# Side-chain choices for a minibinder against a cupin protein

A protein surface that mixes hydrophobic side chains, charges and exposed backbone poses a chemical problem: a binder must cover the greasy parts while compensating polar groups for the water they lose. The target here, a cupin domain-containing protein from Actinomycetes, presents such a surface across its strands and loops.

Target sequence: MTANLARMQKANFVDEDEYELITIGRITKRMVTLEGASALLVRFPVGASVTEDAVKTGILDTDMCPMPHVAYILQGSLGVRQRSGSEEEFSAGDLMMLPPEHEAWTVGDEDCVFIEFMRGTSDVYDYWPEH

Starting sequence of the 75-residue helical minibinder: SDSEIVADLVYKLAKSYGPPSKELAELVLEKLPSGDIDLIRKVVKEIFEEVIGEPAAKYLANIAVQIYQQYKAKQ

Computed backbone of the complex, before any changes:
């Protein structure tokens, strides 16, 4: 029906003119947007966590990240704990899917870097039981 | 203008986290706050909470204020 993506597009995570910078304590996200797609280059430096960098700084007014994520880990490792108590560690080469309501922290002595892909609102509802 | 900055910001957030729409950006433009960061936060939350839920919308509202302030600092 709709032919809304008839041309090739690109965006650059290095050129400051092409991304929006999001800073969450020590955590950084570089957001690029195309027609029909967007992505975030996310860096959790050593020692970073949702609690220290998002909750204690006031960016979140709840105790866990409410955002779902689908991401490919480029470097390092990310520890994740769900509200249920389930824990997992994601490392370079992993494709990661996180439901809402999680704590996350950099594991070890290397920054964790990942590319997060935007999944759209309908996909978010599919993962949240109360919606 | 401030309204154009906010409309562009909401559009980019909608493409990333919510419904893709120039219509949403246009709706924000029609109801835009005059550079009041508290009002920008409220408007962004209201737009997105029906789409992604309140905790996520509050987060996006705070991010929107942060990006808006960066744009204003460059002016």
């Amino acid at each position: 029906m709709t032919a809304n993506l008839a041309r090739m597009q690109k965006a650059n995570f290095v050129d400051e003119d092409e991304y929006e910078l999001i800073t969450i304590g020590r955590i950084t996200k570089r957001m690029v947007t195309l027609e029909g797609a967007s992505a975030l280059l996310v860096r959790f430096p050593v020692g970073a966590s949702v609690t220290e960098d998002a909750v204690k700084t006031g960016i979140l007014d709840t105790d866990m990240c409410p955002m779902p994520h689908v991401a490919y880990i480029l470097q390092g490792s990310l520890g994740v704990r769900q509200r249920s108590g389930s824990e997992e560690e994601f490392s370079a080469g992993d494709l990661m899917m996180l439901p809402p309501e999680h704590e996350a922290w950099t594991v070890g002595d290397e920054d964790c870097v990942f590319i997060e892909f935007m999944r759209g609102t309908s996909d978010v509802y599919d993962y949240w039981p109360e919606h | 203008s401030d309204s154009e900055i906010v409309a562009d910001l909401v559009y980019k957030l909608a493409k990333s986290y919510g419904p893709p729409s120039k219509e949403l950006a246009e709706l924000v433009l029609e109801k835009l706050p005059s550079g009041d960061i508290d009002l920008i936060r409220k408007v962004v939350k209201e737009i997105f909470e029906e789409v992604i839920g309140e905790p996520a919308a509050k987060y996006l509202a705070n991010i929107a204020v942060q990006i808006y302030q960066q744009y204003k600092a460059k002016q």

Each trial applies one or two substitutions to the current lead, the best design so far, and is judged against it. All structures and outcomes are computed predictions, and none has been checked by experiment.

## 1. What does E50K do?

E50K leaves predicted binding about the same. The substitution reverses a charge in binder helix 3, but neither glutamate nor lysine has a lasting contact with the target. The starting design remains the current lead.

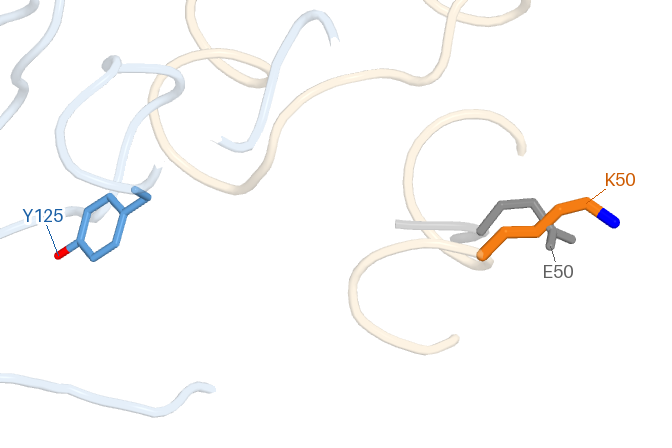
E50K is shown with target Y125, with the old side chain gray, the new one orange and the target blue. These views use one predicted model apiece and draw its polar contacts as dashes; a bond that most other predictions lack is treated as absent in the text.

## 2. How does I67V affect binding?

I67V is expected to make little difference and is not kept. In binder helix 4, isoleucine rests against target E20, whereas the smaller valine only grazes target E20, L21 and I22. Binder L60 gains contact with target M67, which may offset the looser fit.

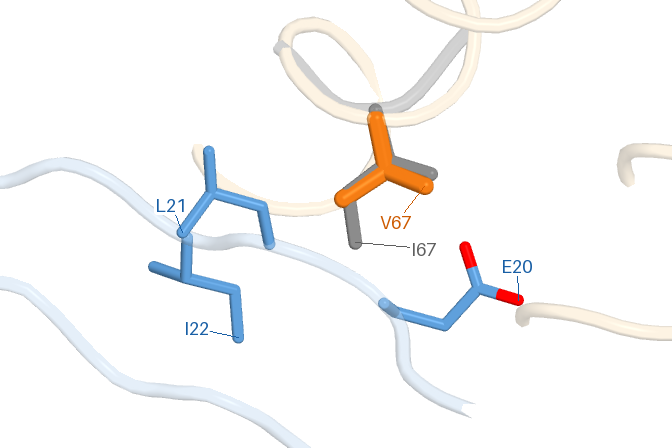
I67V is shown with target E20, L21 and I22.

## 3. What happens with V51F and Q66F?

The pair is predicted to impair binding severely. In the current lead, V51 in helix 3 has no stable target partner, while Q66 in helix 4 lies against target T23 and hydrogen-bonds to its backbone. Phenylalanine cannot make that bond, but the variant has no reliably modelled pose, and either substitution could be responsible.

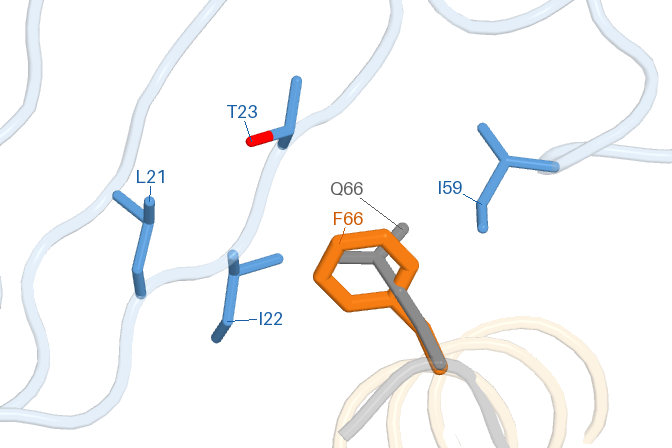
Q66F is shown with target L21, I22, T23 and I59.

## 4. How do Y17W and Q70I fare?

This variant is a poorer predicted binder. Binder Y17, in helix 1, normally sits against target M67 and M118, and binder Q70, in helix 4, hydrogen-bonds to the backbone of target L21. Tryptophan may crowd the methionines, and isoleucine lacks a polar side chain. The new pose is too uncertain to confirm either explanation.

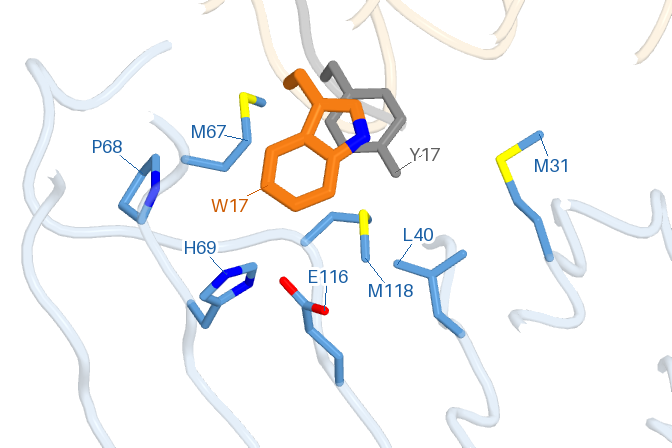
Y17W is shown with target residues including M31, L40, M67 and M118.

## 5. What follows from N62G?

N62G is expected to hurt binding. The asparagine in binder helix 4 hydrogen-bonds to the backbone of target I59, in a loop. Glycine removes that side chain and also tends to destabilize helices. Either effect could matter, though the variant cannot be placed on the target with confidence.

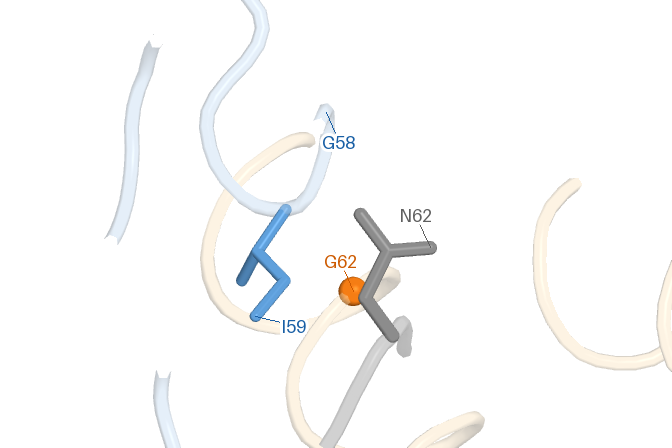
N62G is shown with target G58 and I59.

## 6. What do K15I and E50K do together?

Predicted binding is essentially unchanged, and neither is kept. Binder K15, in helix 1, forms a salt bridge with target E35 and a hydrogen bond to the backbone of target L34. Isoleucine instead leans on target T33 and A37, and binder K12 also reaches T33. This packing may balance the lost polar contacts. Binder position 50 again stays unengaged.

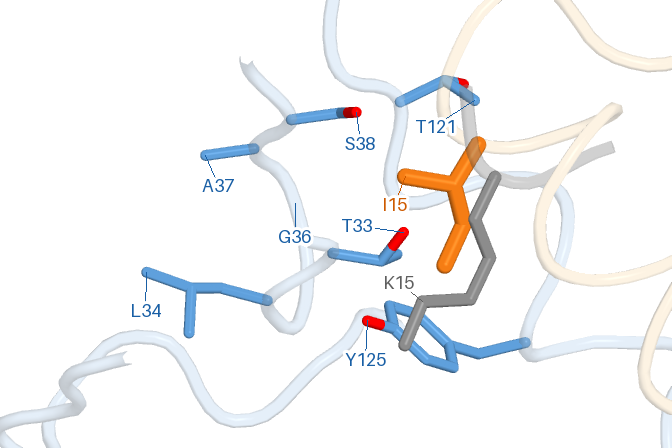
K15I is shown with target residues including T33, L34, A37 and S38.

## 7. What is the effect of G18T with Y59M?

Together they are predicted to impair binding. Binder G18 is a loop residue with no persistent target contact. Binder Y59, in helix 4, nestles among target I24, I59, L60 and M67 and hydrogen-bonds to target K29. Methionine has neither the ring nor the hydroxyl, a plausible cost, but the pose is unresolved and threonine could also strain the loop.

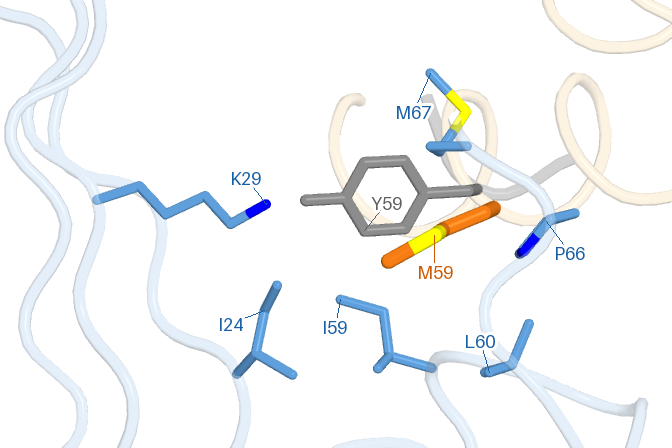
Y59M is shown with target I24, K29, I59, L60, P66 and M67.

## 8. How do K58S and I67L change the interface?

The pair is predicted to improve binding greatly, and this variant becomes the current lead. Both sit in binder helix 4. S58 gives up lysine's salt bridge and only brushes target D61, while L67 keeps contact with target E20 and adds target I22.

The pose also shifts. Binder K12 meets target T33, binder L13 meets target M31, and binder S16 forms a backbone-to-backbone hydrogen bond with target R119. Binder K15 loses its earlier interactions with target L34 and E35. Leucine's branching may fit this strand better, but neither substitution can be credited alone.

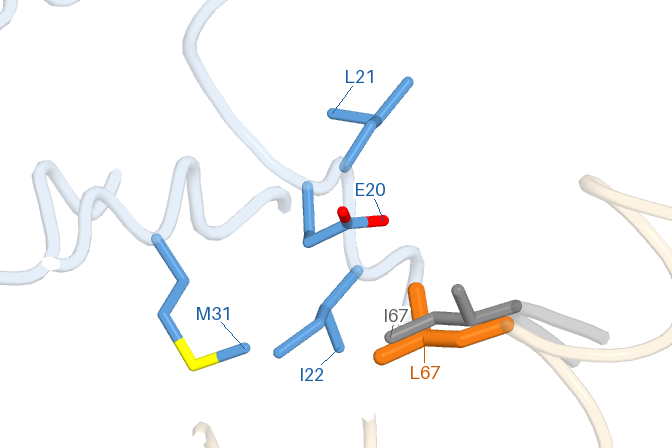
I67L is shown with target E20, L21, I22 and M31.

## 9. What does G53S do?

G53S gives a far poorer predicted binder. Glycine, in the loop before binder helix 4, skims target H131; serine skims target P66 instead. The binder shifts, and despite some new contacts, its I52 leaves target W128, its K12 leaves target T33, and its E54 nears the like-charged target D61. The turn may need a backbone shape that glycine adopts more easily.

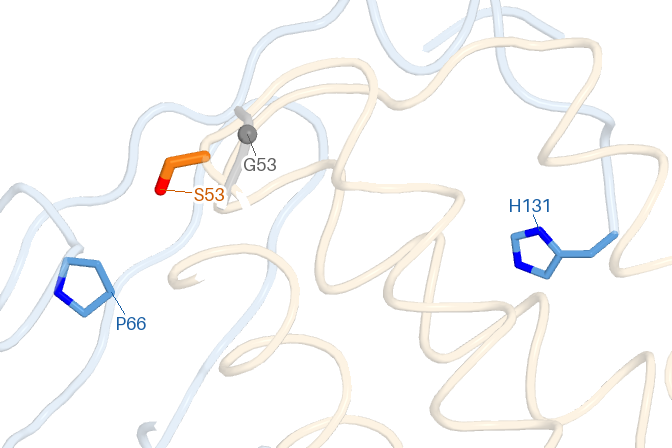
G53S is shown with target P66 and H131.

## 10. How does S16Q fare?

S16Q is expected to help binding and joins the current lead. Glutamine, in binder helix 1, retains serine's hydrogen bond to target S38 and the backbone bond with target R119. It also settles against target S38, A39, L40 and M118 and hydrogen-bonds to the backbone of target A39 and F117. Its longer reach and terminal amide probably satisfy strand groups beyond serine's range.

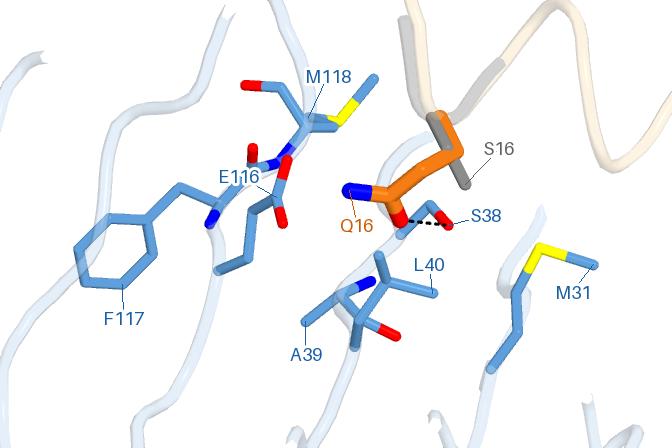
S16Q is shown with target residues including S38, A39, L40, F117 and M118.

## 11. What happens with L13R and A56M?

These substitutions are expected to hurt binding badly. In binder helix 1, arginine loses leucine's hydrophobic contact with target M31. In helix 4, methionine keeps alanine's contacts with target P66 and M67 but loses target W128. The binder moves, breaking the salt bridge from its K12 to target E20. Misplaced charge, excess bulk or both may be the cause.

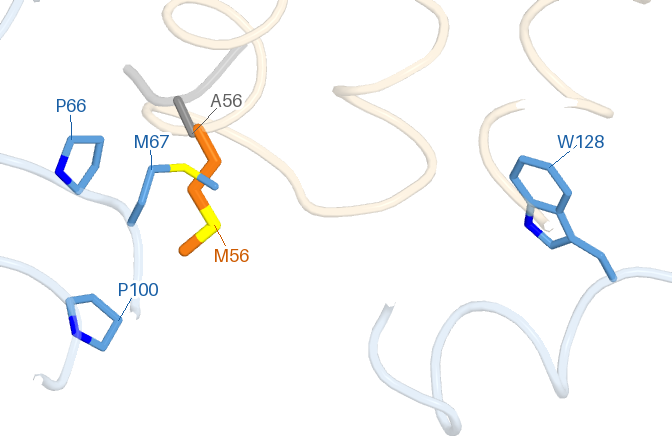
A56M is shown with target P66, M67, P100 and W128.

## 12. What comes of I52Q with L67I?

The result is a much poorer predicted binder. In binder helix 3, I52 lies against target W128, whereas glutamine hydrogen-bonds to target R119. Binder position 67 still touches target E20 and I22, but binder Q16 loses target M118. Lost hydrophobic contact with the tryptophan is a plausible cause, although reversing part of trial 8 may contribute.

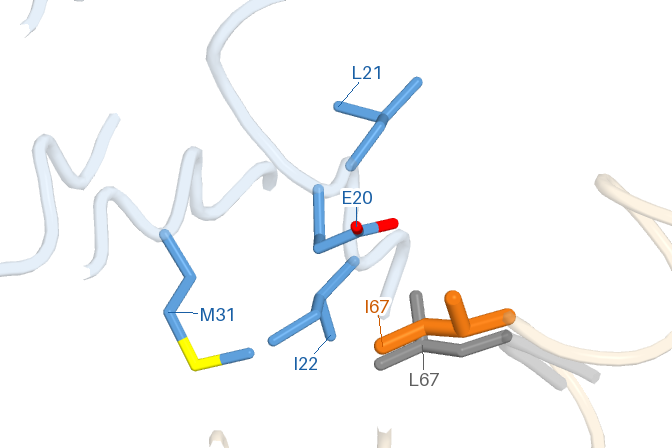
L67I is shown with target E20, L21, I22 and M31.

## 13. How do E49T and P55V affect binding?

They are predicted to impair binding. Binder position 49, in helix 3, has no regular target contact with either side chain. In helix 4, V55 touches target T62 and P66 just as proline does. Other contacts appear, including a hydrogen bond from binder S58 to target D61, so the contacts do not explain the decline.

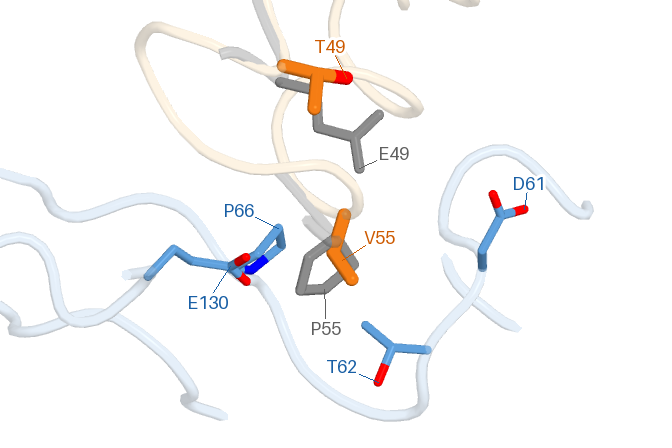
P55V and E49T are shown with target D61, T62, P66 and E130.

## 14. What do N62M and I63Y do together?

This pair in binder helix 4 is expected to hurt binding. M62 loses asparagine's hydrogen bond to the backbone of target I59. Y63 keeps isoleucine's contact with target I22, trades target I59 for I24, and hydrogen-bonds to target K29. Binder Y59 loses its own contacts with I24 and K29, suggesting that the tyrosines compete. The missing backbone bond may also matter, consistent with trial 5.

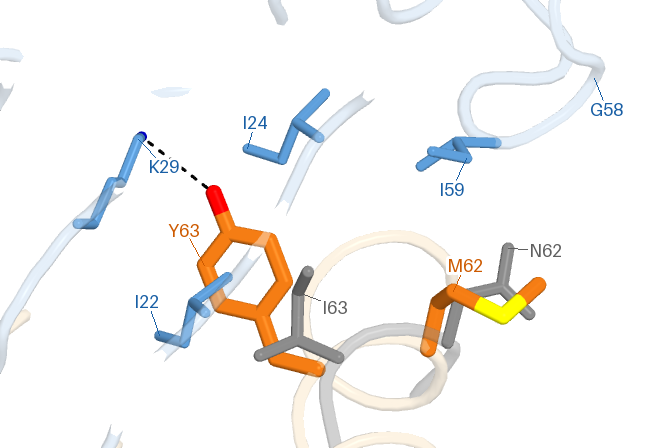
I63Y and N62M are shown with target I22, I24, K29, G58 and I59.

## 15. What is the effect of P55S with Y71R?

The variant is a better predicted binder and becomes the current lead. Near the start of binder helix 4, serine keeps proline's contact with target P66 and exchanges packing against target T62 for a hydrogen bond to target D61. Further along, R71 forms a salt bridge with target E20, where Y71 has no lasting contact in the preceding lead.

Either polar gain could account for the result. They apparently outweigh binder E54 approaching the like-charged target D61 and binder I63 losing target I59.

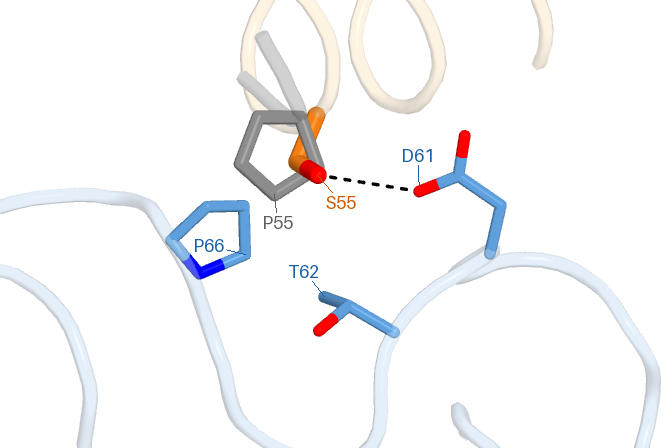
P55S is shown with target D61, T62 and P66.

## 16. What follows from L67F?

L67F is predicted to impair binding. Phenylalanine, in binder helix 4, keeps leucine's contacts with target E20 and I22 and extends to target M31. However, binder L13 loses M31, and binder Q66 no longer rests against target T23. The ring seems to gain its contact at the expense of other residues.

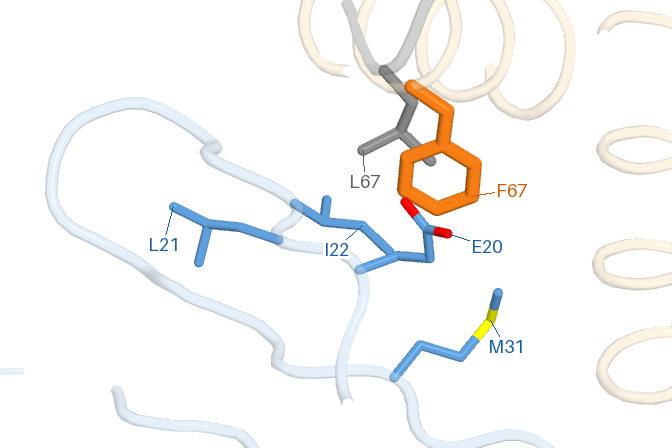
L67F is shown with target E20, L21, I22 and M31.

## 17. How do V51I and I52E fare?

This pair in binder helix 3 gives a far poorer predicted binder. I51 loses valine's faint contact with target W128, and E52 replaces isoleucine's packing against that ring with a salt bridge to target R119. As in trial 12, a polar contact appears to be a poor exchange for the tryptophan contact, though neither trial isolates position 52.

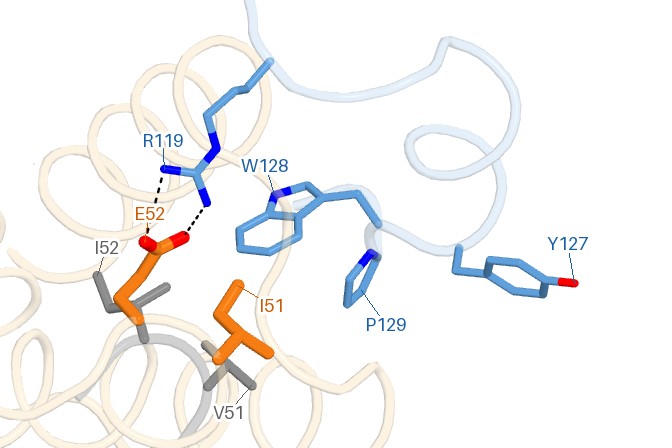
I52E and V51I are shown with target R119, Y127, W128 and P129.

## What this target wants from a binder

The best design overall comes from trial 15 and carries S16Q, P55S, K58S, I67L and Y71R. It is a far better predicted binder than the start, and its interface is modelled with confidence.

Final sequence: SDSEIVADLVYKLAKQYGPPSKELAELVLEKLPSGDIDLIRKVVKEIFEEVIGESAASYLANIAVQLYQQRKAKQ

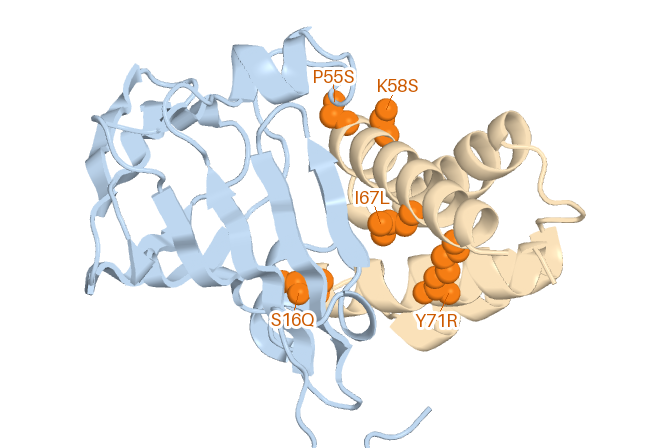
The final complex is shown with the target pale blue, the binder pale orange and side chains that differ from the start as orange spheres.

The predictions favor an interface carried by binder helices 1 and 4, with hydrophobic side chains of suitable size. Binder L13 meets target M31, binder Y17, A56 and L60 meet target M67, and binder I63 and L67 cover target I22. Binder Y59 combines aromatic packing with a hydrogen bond to target K29, while I52 reaches target W128 from helix 3.

Around that packing, they favor amide side chains that bond to the target's backbone. The clearest cases are binder Q16 and N62, with Q66 and Q70 playing similar roles. The target's acidic residues take complementary partners: binder K12 and R71 for E20, and binder S55 and S58 for D61, although the serines and arginine are assessed only in paired substitutions.

The predictions also favor keeping glycine at binder position 53 and avoiding phenylalanine at 67. Paired trials caution, less decisively, against polar side chains at binder positions 13 and 52, extra bulk at 56 and 63, and loss of the tyrosine at 59. Above all, they argue against adding a contact that displaces the packing already in place.